The binder covers a mostly helical surface, with adjoining loops, toward the C-terminal end of bacterial capsular synthesis regulator component B. The binder is a nanobody (VHH), numbered here sequentially along its chain rather than by an antibody scheme. Every structure and binding effect described below is computed, not measured.

Target sequence: MNINDQHGTITDSVPVYEKKNRTAIIMEPCPITALGINNRLVESCGYRRDGIQQAGSLAELRLALAKYQPQLLIMELCGKSESVLDGLRLIAEVQAGSPHTALLVCTALDEPRVLRQLIASGIRGLMLKQEPAIALVHCVQQVLTGKRSFSHRIRQRHLHDAAASKPLTARELDVLTQLFSGKSVTNVALTLCRDIRTVSTHKRNAMLKLGFRNDGELYLQGKWMAMNGPSFVR

Starting binder: QLQLVESGGGLVQAGGSLRLSCTASGSTREMGWFRQGPGKEREFVAVISGSGSKTYYVDSVKGRFTISRDNAKNTLYLQMNSLKSEDTAVYYCAAASSGRNSKVYWGKGTRVTVSS

Computed backbone of the complex, before any changes:
Amino acid sequence: MNINDQHGTITDSVPVYEKKNRTAIIMEPCPITALGINNRLVESCGYRRDGIQQAGSLAELRLALAKYQPQLLIMELCGKSESVLDGLRLIAEVQAGSPHTALLVCTALDEPRVLRQLIASGIRGLMLKQEPAIALVHCVQQVLTGKRSFSHRIRQRHLHDAAASKPLTARELDVLTQLFSGKSVTNVALTLCRDIRTVSTHKRNAMLKLGFRNDGELYLQGKWMAMNGPSFVR
Amino acid sequence: QLQLVESGGGLVQAGGSLRLSCTASGSTREMGWFRQGPGKEREFVAVISGSGSKTYYVDSVKGRFTISRDNAKNTLYLQMNSLKSEDTAVYYCAAASSGRNSKVYWGKGTRVTVSS
């Protein structure tokens, strides 16, 4: 079909359906929720079903990202066998390697320290799954126009300075991952083949970025680091 | 404000057992045990959720130590079995306070000495 003449333009640039198809990946561990997000993209955001790929885990998302370059990525933070820290690591990789992909995080995890890290990472949109479906549609429409879109529940969280914060580095995430697997700083250093002073510095810097003033706050108030996707729901 | 008092420390032979207690002066959320060995920095031992349903341990104590709590008594416990000389330390109770602006409070510590 040739519908490329609109108001006197001489180009083929009028959106040809196949050349202007929107592409998305949905990473969502719950099949019913994934279907709901898929349906809303089709019904309200101009997607065709064949333009949408689904992944049930971060591992599946990595495989999908190796094959496709979507315009939109909607993701939860992690699946059943993964952690929030794995999700933060993947988000940093996507931001660095695919800066034109609009990344929208739609998560059930309402944890201020995670939300601050997500905002600091530069993602295009952020919302909570507890919000109405219209919030998802609005966030998608905004991020596809190049805007950042934070939902109503996110704006209420008093995270106004998070965009100026620094996200956790890959090394800081590695140290936290090992600490929350049960390792002491000494054993983290052995596992990562790093000097113990370097590991201690990464731990301290991660704690400063997360707002933990001491190990008590880290371990008592940092439990979300070990959470997997299913544990987000109380 | 929130006060935490540990008890139950003492001298025990390697392979032995001790039970530590920590009583909080009010409601708490997460609670945990930390320890500081001679010449070392304070290190994490175990944490328990406010309801008591979730626990988390450092690897060196898994299978030997059990953290538990009795919320009716505002009391945290640490059952320490199969004690080793490297478990010698001052053990500190920590608790996150209830409420919107939760803070972490510490006890004064109770000494555990494991003799070989």
């Amino acid at each position: 079909m040739n519908i490329n003449d609109q108001h006197g333009t001489i180009t083929d640039s009028v959106p040809v359906y196949e050349k202007k198809n929107r592409t998305a990946i949905i990473m969502e561990p719950c099949p019913i929720t994934a279907l709901g997000i898929n349906n809303r993209l089709v019904e309200s955001c101009g997607y065709r079903r064949d333009g949408i790929q689904q992944a049930g885990s971060l591992a599946e998302l990595r495989l999908a990202l190796a094959k496709y370059q979507p315009q939109l990525l909607i993701m939860e933070l992690c699946g059943k066998s993964e952690s929030v820290l794995d999700g933060l690591r993947l988000i940093a990789e996507v931001q660095a390697g695919s800066p034109h992909t609009a990344l929208l995080v739609c998560t059930a995890l309402d944890e201020p320290r995670v939300l601050r890290q997500l905002i600091a990472s530069g993602i295009r949109g952020l919302m909570l799954k507890q919000e109405p479906a219209i919030a998802l549609v609005h966030c998608v429409q905004q991020v596809l126009t190049g805007k950042r879109s934070f939902s109503h529940r996110i704006r209420q969280r008093h995270l106004h300075d998070a965009a100026a914060s620094k996200p956790l580095t890959a090394r800081e995430l590695d140290v936290l991952t090992q600490l929350f697997s049960g390792k002491s700083v000494t054993n983290v250093a052995l596992t990562l083949c790093r000097d113990i002073r370097t590991v201690s510095t990464h731990k301290r810097n991660a704690m400063l970025k997360l707002g933990f003033r001491n190990d008590g706050e880290l371990y008592l108030q940092g439990k979300w680091m070990a959470m997997n996707g299913p544990s987000f729901v109380r | 404000q929130l006060q935490l008092v540990e008890s139950g420390g003492g001298l025990v032979q390697a392979g032995g057992s001790l039970r530590l207690s920590c009583t909080a002066s009010g409601s708490t959320r997460e609670m945990g045990w930390f320890r500081q060995g001679p010449g070392k920095e304070r290190e994490f031992v175990a944490v328990i959720s406010g309801s008591g349903s979730k626990t988390y341990y450092v690897d060196s104590v898994k299978g030997r130590f059990t953290i538990s709590r009795d919320n009716a008594k505002n009391t945290l416990y640490l059952q320490m079995n199969s004690l080793k000389s490297e478990d010698t330390a001052v053990y500190y109770c920590a608790a996150a306070s209830s409420g919107r602006n939760s803070k972490v409070y510490w006890g004064k510590g109770t000494r555990v000495t494991v003799s070989s």

At the outset, the binder lies against two stretches of the target, Leu179 to Gly182 and Asp215 to Gln221. Each variant is built on the baseline, the best design so far, and compared with it.

## Variant 1: G32F and S102K

The binder's Gly32 grazes target Leu220, and its Ser102 just reaches target Gln221. Once these swaps are made, the binder is predicted to bind far more loosely. No reliable pose emerges. A phenyl ring may not fit where glycine sat, but the lysine could also be responsible. The starting design remains the baseline.

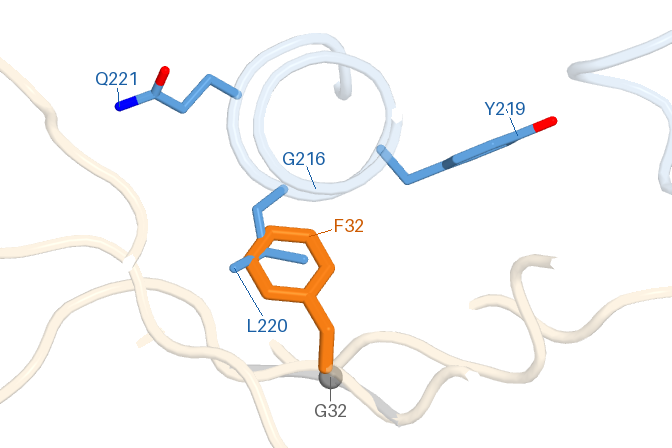
G32F laid onto the baseline pose near target Gly216, Tyr219, Leu220 and Gln221, with the old side chain gray, the new one orange and target residues blue. These views use one predicted model apiece and draw its polar contacts as dashes; a bond that most other predictions lack is treated as absent in the text.

## Variant 2: A96L and V104P

Binder Ala96 brushes target Leu220 and Gln221, while binder Val104 rests against both, along with Gly216 and Glu217. Predicted binding after these swaps is far weaker, and both are dropped. The binder cannot be placed with confidence. Proline may distort the backbone, or leucine may crowd the target helix.

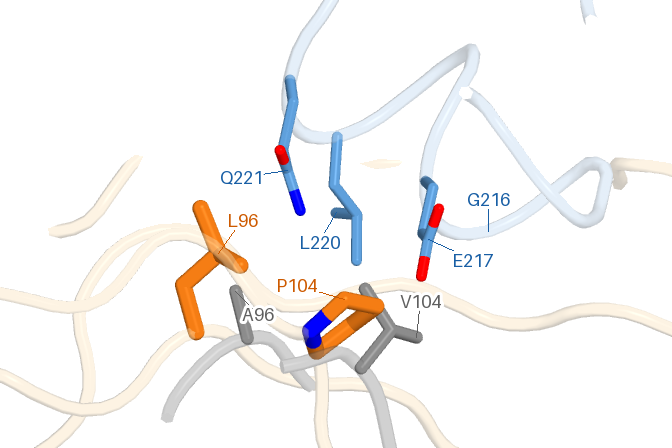
V104P and A96L, with target Gly216, Glu217, Leu220 and Gln221.

## Variant 3: G32I and A94I

The binder's Gly32 and Ala94 each make only glancing contact with target Leu220. Our calculations indicate that this pair of swaps strongly disfavors complex formation, so the baseline stands. There is no dependable pose to inspect, but two branched side chains may need more room than exists here.

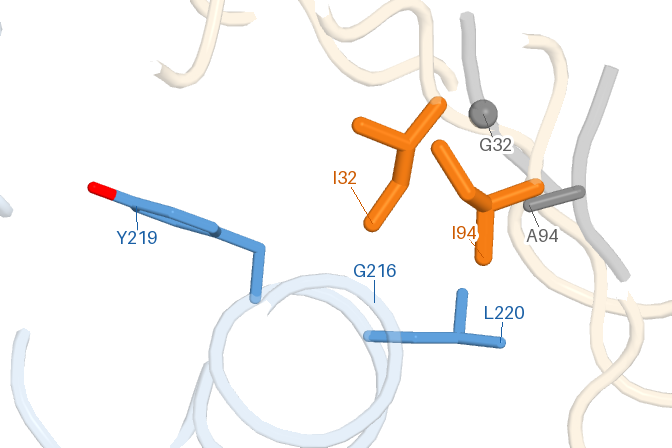
G32I and A94I, with target Gly216, Tyr219 and Leu220.

## Variant 4: A94L and V104F

Binder Ala94 skims target Leu220, and binder Val104 lies against target Gly216, Glu217, Leu220 and Gln221. Here the swaps sharply lower predicted binding, and neither is kept. The pose is uncertain. Both add hydrophobic bulk, so crowding at either site is plausible.

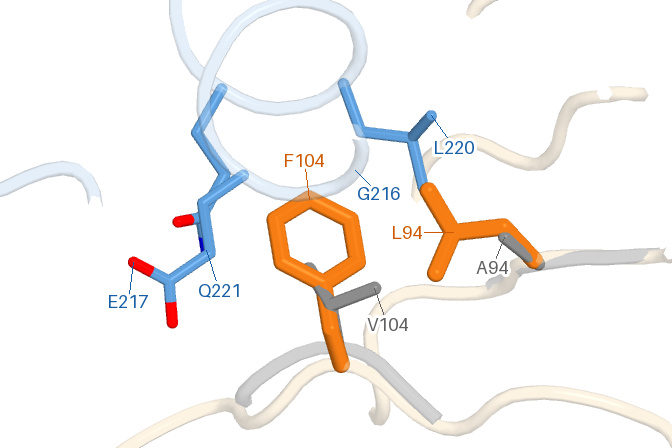
V104F and A94L laid onto the baseline pose, with target Gly216, Glu217, Leu220 and Gln221.

## Variant 5: G32L and V104G

Binder Gly32 hardly meets target Leu220, whereas binder Val104 sits firmly on the same helix. With these swaps in place, the modelled binder holds the target far more loosely, and the baseline is unchanged.

The pose shifts. Leu32 meets target Gly216, Gly104 has no lasting contact, and binder Phe34 loses target Gly216, Tyr219 and Leu220. Added bulk at one site, lost packing at the other, or both may displace the binder.

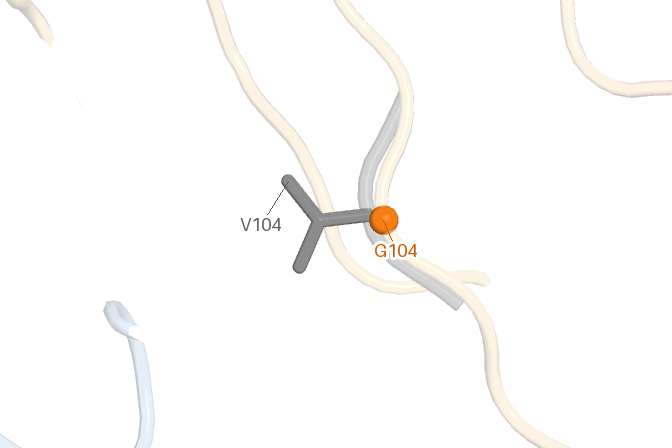
V104G, with the old binder laid onto the new pose and no target residue close enough to draw.

## Variant 6: E30L

Binder Glu30 leans on target Leu220. Computed binding after E30L is much weaker, so the swap is discarded. No trustworthy pose is available to explain why. Leucine might seem a natural partner for another leucine, but the result suggests that this position needs a polar or acidic group.

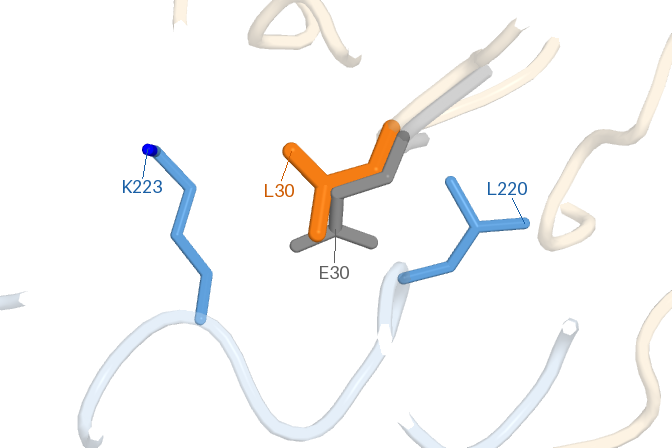
E30L, with target Leu220 and Lys223.

## Variant 7: G32W

Binder Gly32, lightly touching target Leu220, becomes tryptophan. Our calculations indicate that G32W strongly disfavors the complex, and glycine stays. The binder finds no convincing placement. This swap isolates position 32 and suggests that it lacks room for bulk or needs glycine's backbone freedom, consistent with the variants carrying phenylalanine, isoleucine and leucine there.

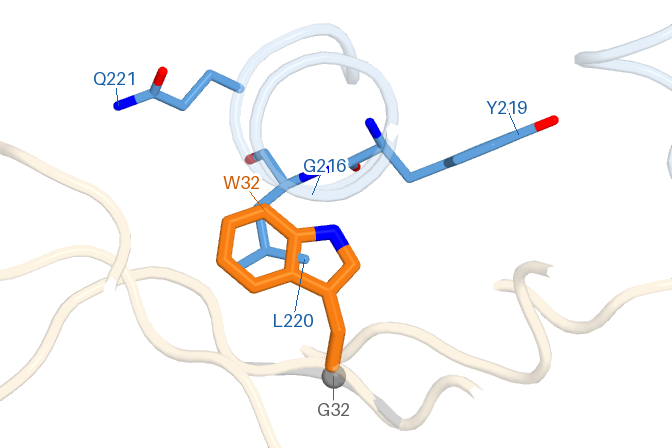
G32W laid onto the baseline pose, with target Gly216, Tyr219, Leu220 and Gln221.

## Variant 8: V47Q and V104T

Both binder valines contact target Leu220, and Val104 also covers target Gly216, Glu217 and Gln221. Here the swaps lower predicted binding and are left behind.

Gln47 hydrogen-bonds to the backbone of target Tyr219 and lies against Leu220 and Lys223. Thr104 keeps target Gly216 and Glu217 and hydrogen-bonds to Gln221. Binder Tyr56 gains target Lys223, but binder Thr104 and Phe34 both lose Leu220. The new bonds may not repay the lost packing and the cost of stripping water from polar groups.

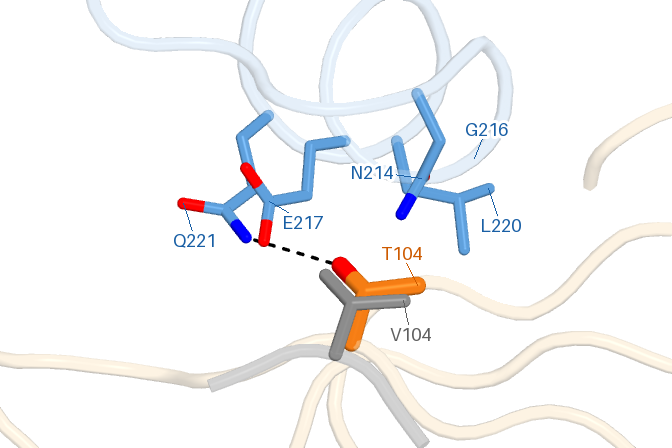
V104T, with target Asn214, Gly216, Glu217, Leu220 and Gln221.

## Variant 9: E30D and A96D

Binder Glu30 rests on target Leu220, while binder Ala96 only brushes Leu220 and Gln221. Once both aspartates are introduced, the binder is expected to bind more tightly, and this becomes the baseline.

Asp30 keeps target Leu220 and adds packing and a salt bridge with Lys223. Asp96 touches and hydrogen-bonds to target Gln221. Elsewhere, binder Val47 gains target Tyr219, while binder Phe34 and Tyr56 lose target Leu220 and Phe180, respectively. The new polar pairings probably help, though this variant cannot separate them.

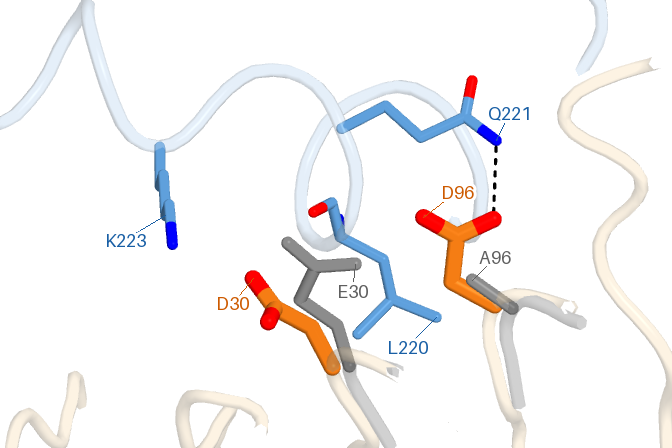
E30D and A96D, with target Leu220, Gln221 and Lys223.

## Variant 10: A94V

Binder Ala94 scarcely reaches target Leu220. Predicted binding after A94V is about the same, so the baseline stays. Val94 now packs against Leu220, but binder Val104 loses that contact. Packing also lapses between binder Tyr56 and target Ala226, and between binder Asp96 and target Gln221. The gains and losses appear to cancel.

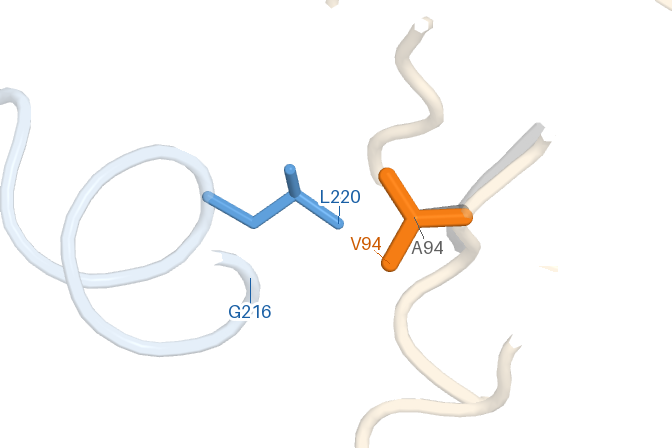
A94V, with target Gly216 and Leu220.

## Variant 11: K54W and A94V

Binder Lys54 has no consistent target contact, and binder Ala94 grazes target Leu220. Our calculations indicate that these swaps favor complex formation, and both enter the baseline.

Trp54 spreads over target Lys223, Ala226 and Met227, and Val94 meets target Leu220. Binder Tyr56 regains packing on target Phe180 and hydrogen bonds to the Leu179 and Phe180 backbone, while binder Val47 loses target Tyr219. Since A94V alone is neutral, the gain likely depends on tryptophan, whose broad ring can cover nonpolar surface.

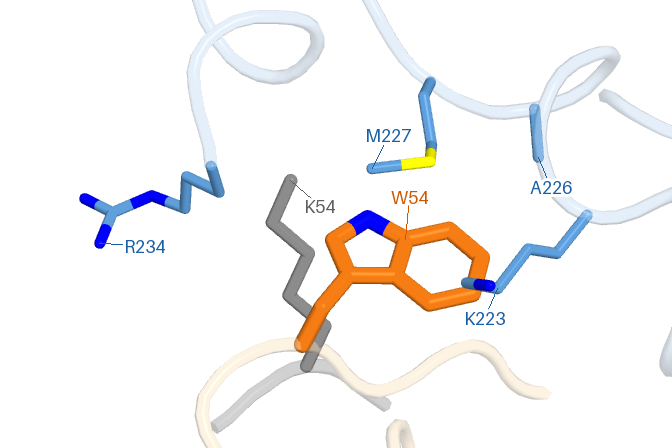
K54W, with target Lys223, Ala226, Met227 and Arg234.

## Variant 12: Y56F

Binder Tyr56 hydrogen-bonds to the target backbone from Leu179 through Gly182 and rests on Phe180 and Ala226. Here Y56F raises predicted binding and is carried forward.

Phe56 gives up the hydrogen bonds but nestles against target Phe180, Ser181, Gly182, Tyr219 and Ala226. Without a hydroxyl, the ring may seat better and cost less to bury. A modelled hydrogen bond need not be a net benefit.

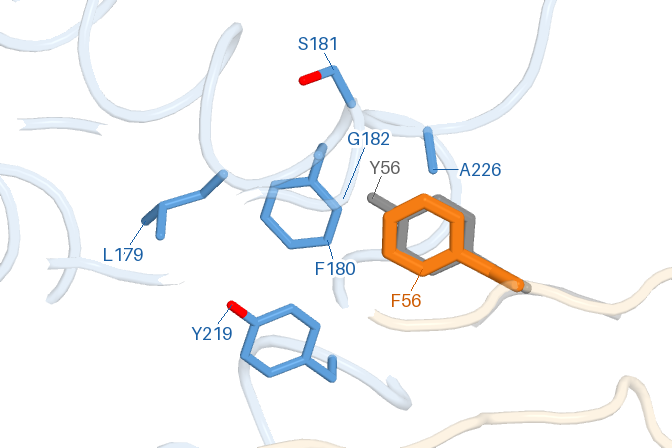
Y56F, with target Leu179, Phe180, Ser181, Gly182, Tyr219 and Ala226.

## Variant 13: D96A

Binder Asp96 hydrogen-bonds to target Gln221. Once alanine is restored, the binder is predicted to bind about as before, and the baseline keeps Asp96. Ala96 only skims target Leu220, while binder Val104 picks up target Gln221. The hydrogen bond seems dispensable, which points to Asp30 as the likelier source of the gain in variant 9, although the background has since changed.

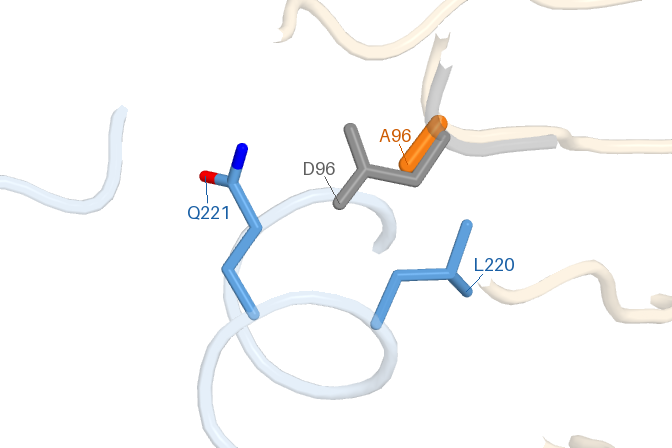
D96A, with target Leu220 and Gln221.

## Variant 14: W54Y and F56V

Binder Trp54 covers target Lys223, Ala226 and Met227, and binder Phe56 contacts target Phe180 through Gly182, Tyr219 and Ala226. Computed binding after these swaps is far weaker, and neither is retained. Tyr54 reaches only target Lys223, and Val56 hardly meets target Phe180. Smaller side chains probably leave this surface underfilled, though each swap's share is unknown.

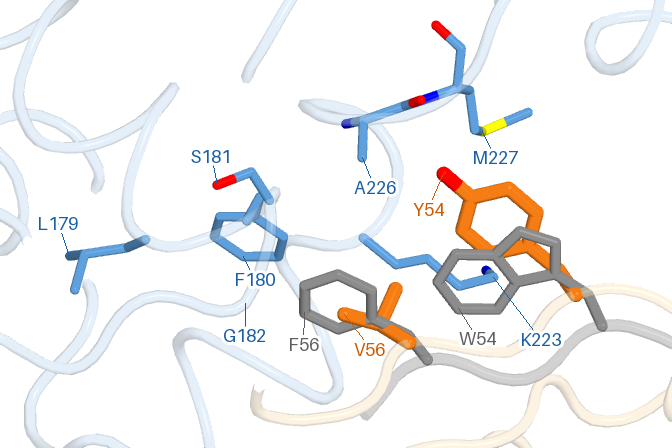
F56V and W54Y, with target Leu179 through Gly182, Lys223, Ala226 and Met227.

## What this target wants

The best design is variant 12, which carries E30D, K54W, Y56F, A94V and A96D. It is predicted to bind far better than the start, with a confidently modelled interface.

Final binder: QLQLVESGGGLVQAGGSLRLSCTASGSTRDMGWFRQGPGKEREFVAVISGSGSWTFYVDSVKGRFTISRDNAKNTLYLQMNSLKSEDTAVYYCVADSSGRNSKVYWGKGTRVTVSS

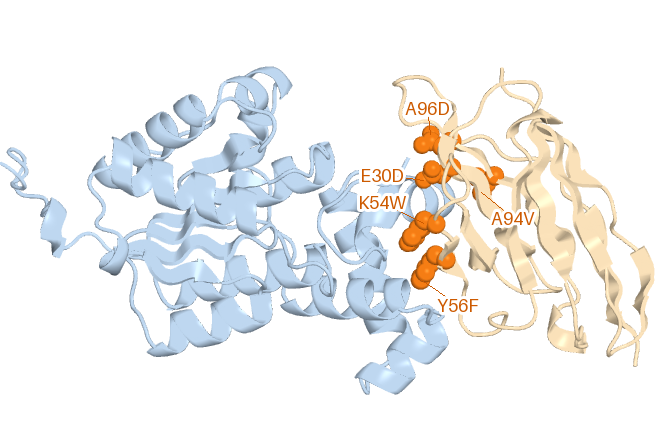
The whole final complex, with the target pale blue, the binder pale orange and side chains that differ from the start as orange spheres.

The predictions favor a largely nonpolar face against the target helix bearing Gly216, Tyr219 and Leu220, supplied by binder Phe34, Phe44, Val47, Val94, Val104 and Trp106. Beside it, they favor tryptophan at binder position 54, over target Lys223, Ala226 and Met227, and phenylalanine at 56, bridging target Phe180 and Tyr219. A short acid at binder position 30 appears to suit target Lys223. Binder position 94 accepts alanine or valine, and 96 alanine or aspartate.

In the binder, the predictions argue against leucine at 30 and bulk at 32, where glycine fares best. With less certainty, because the swaps come in pairs, they also discourage larger residues at 94 and 96, a polar residue at 47, replacing Val104, and shrinking the aromatic pair at 54 and 56.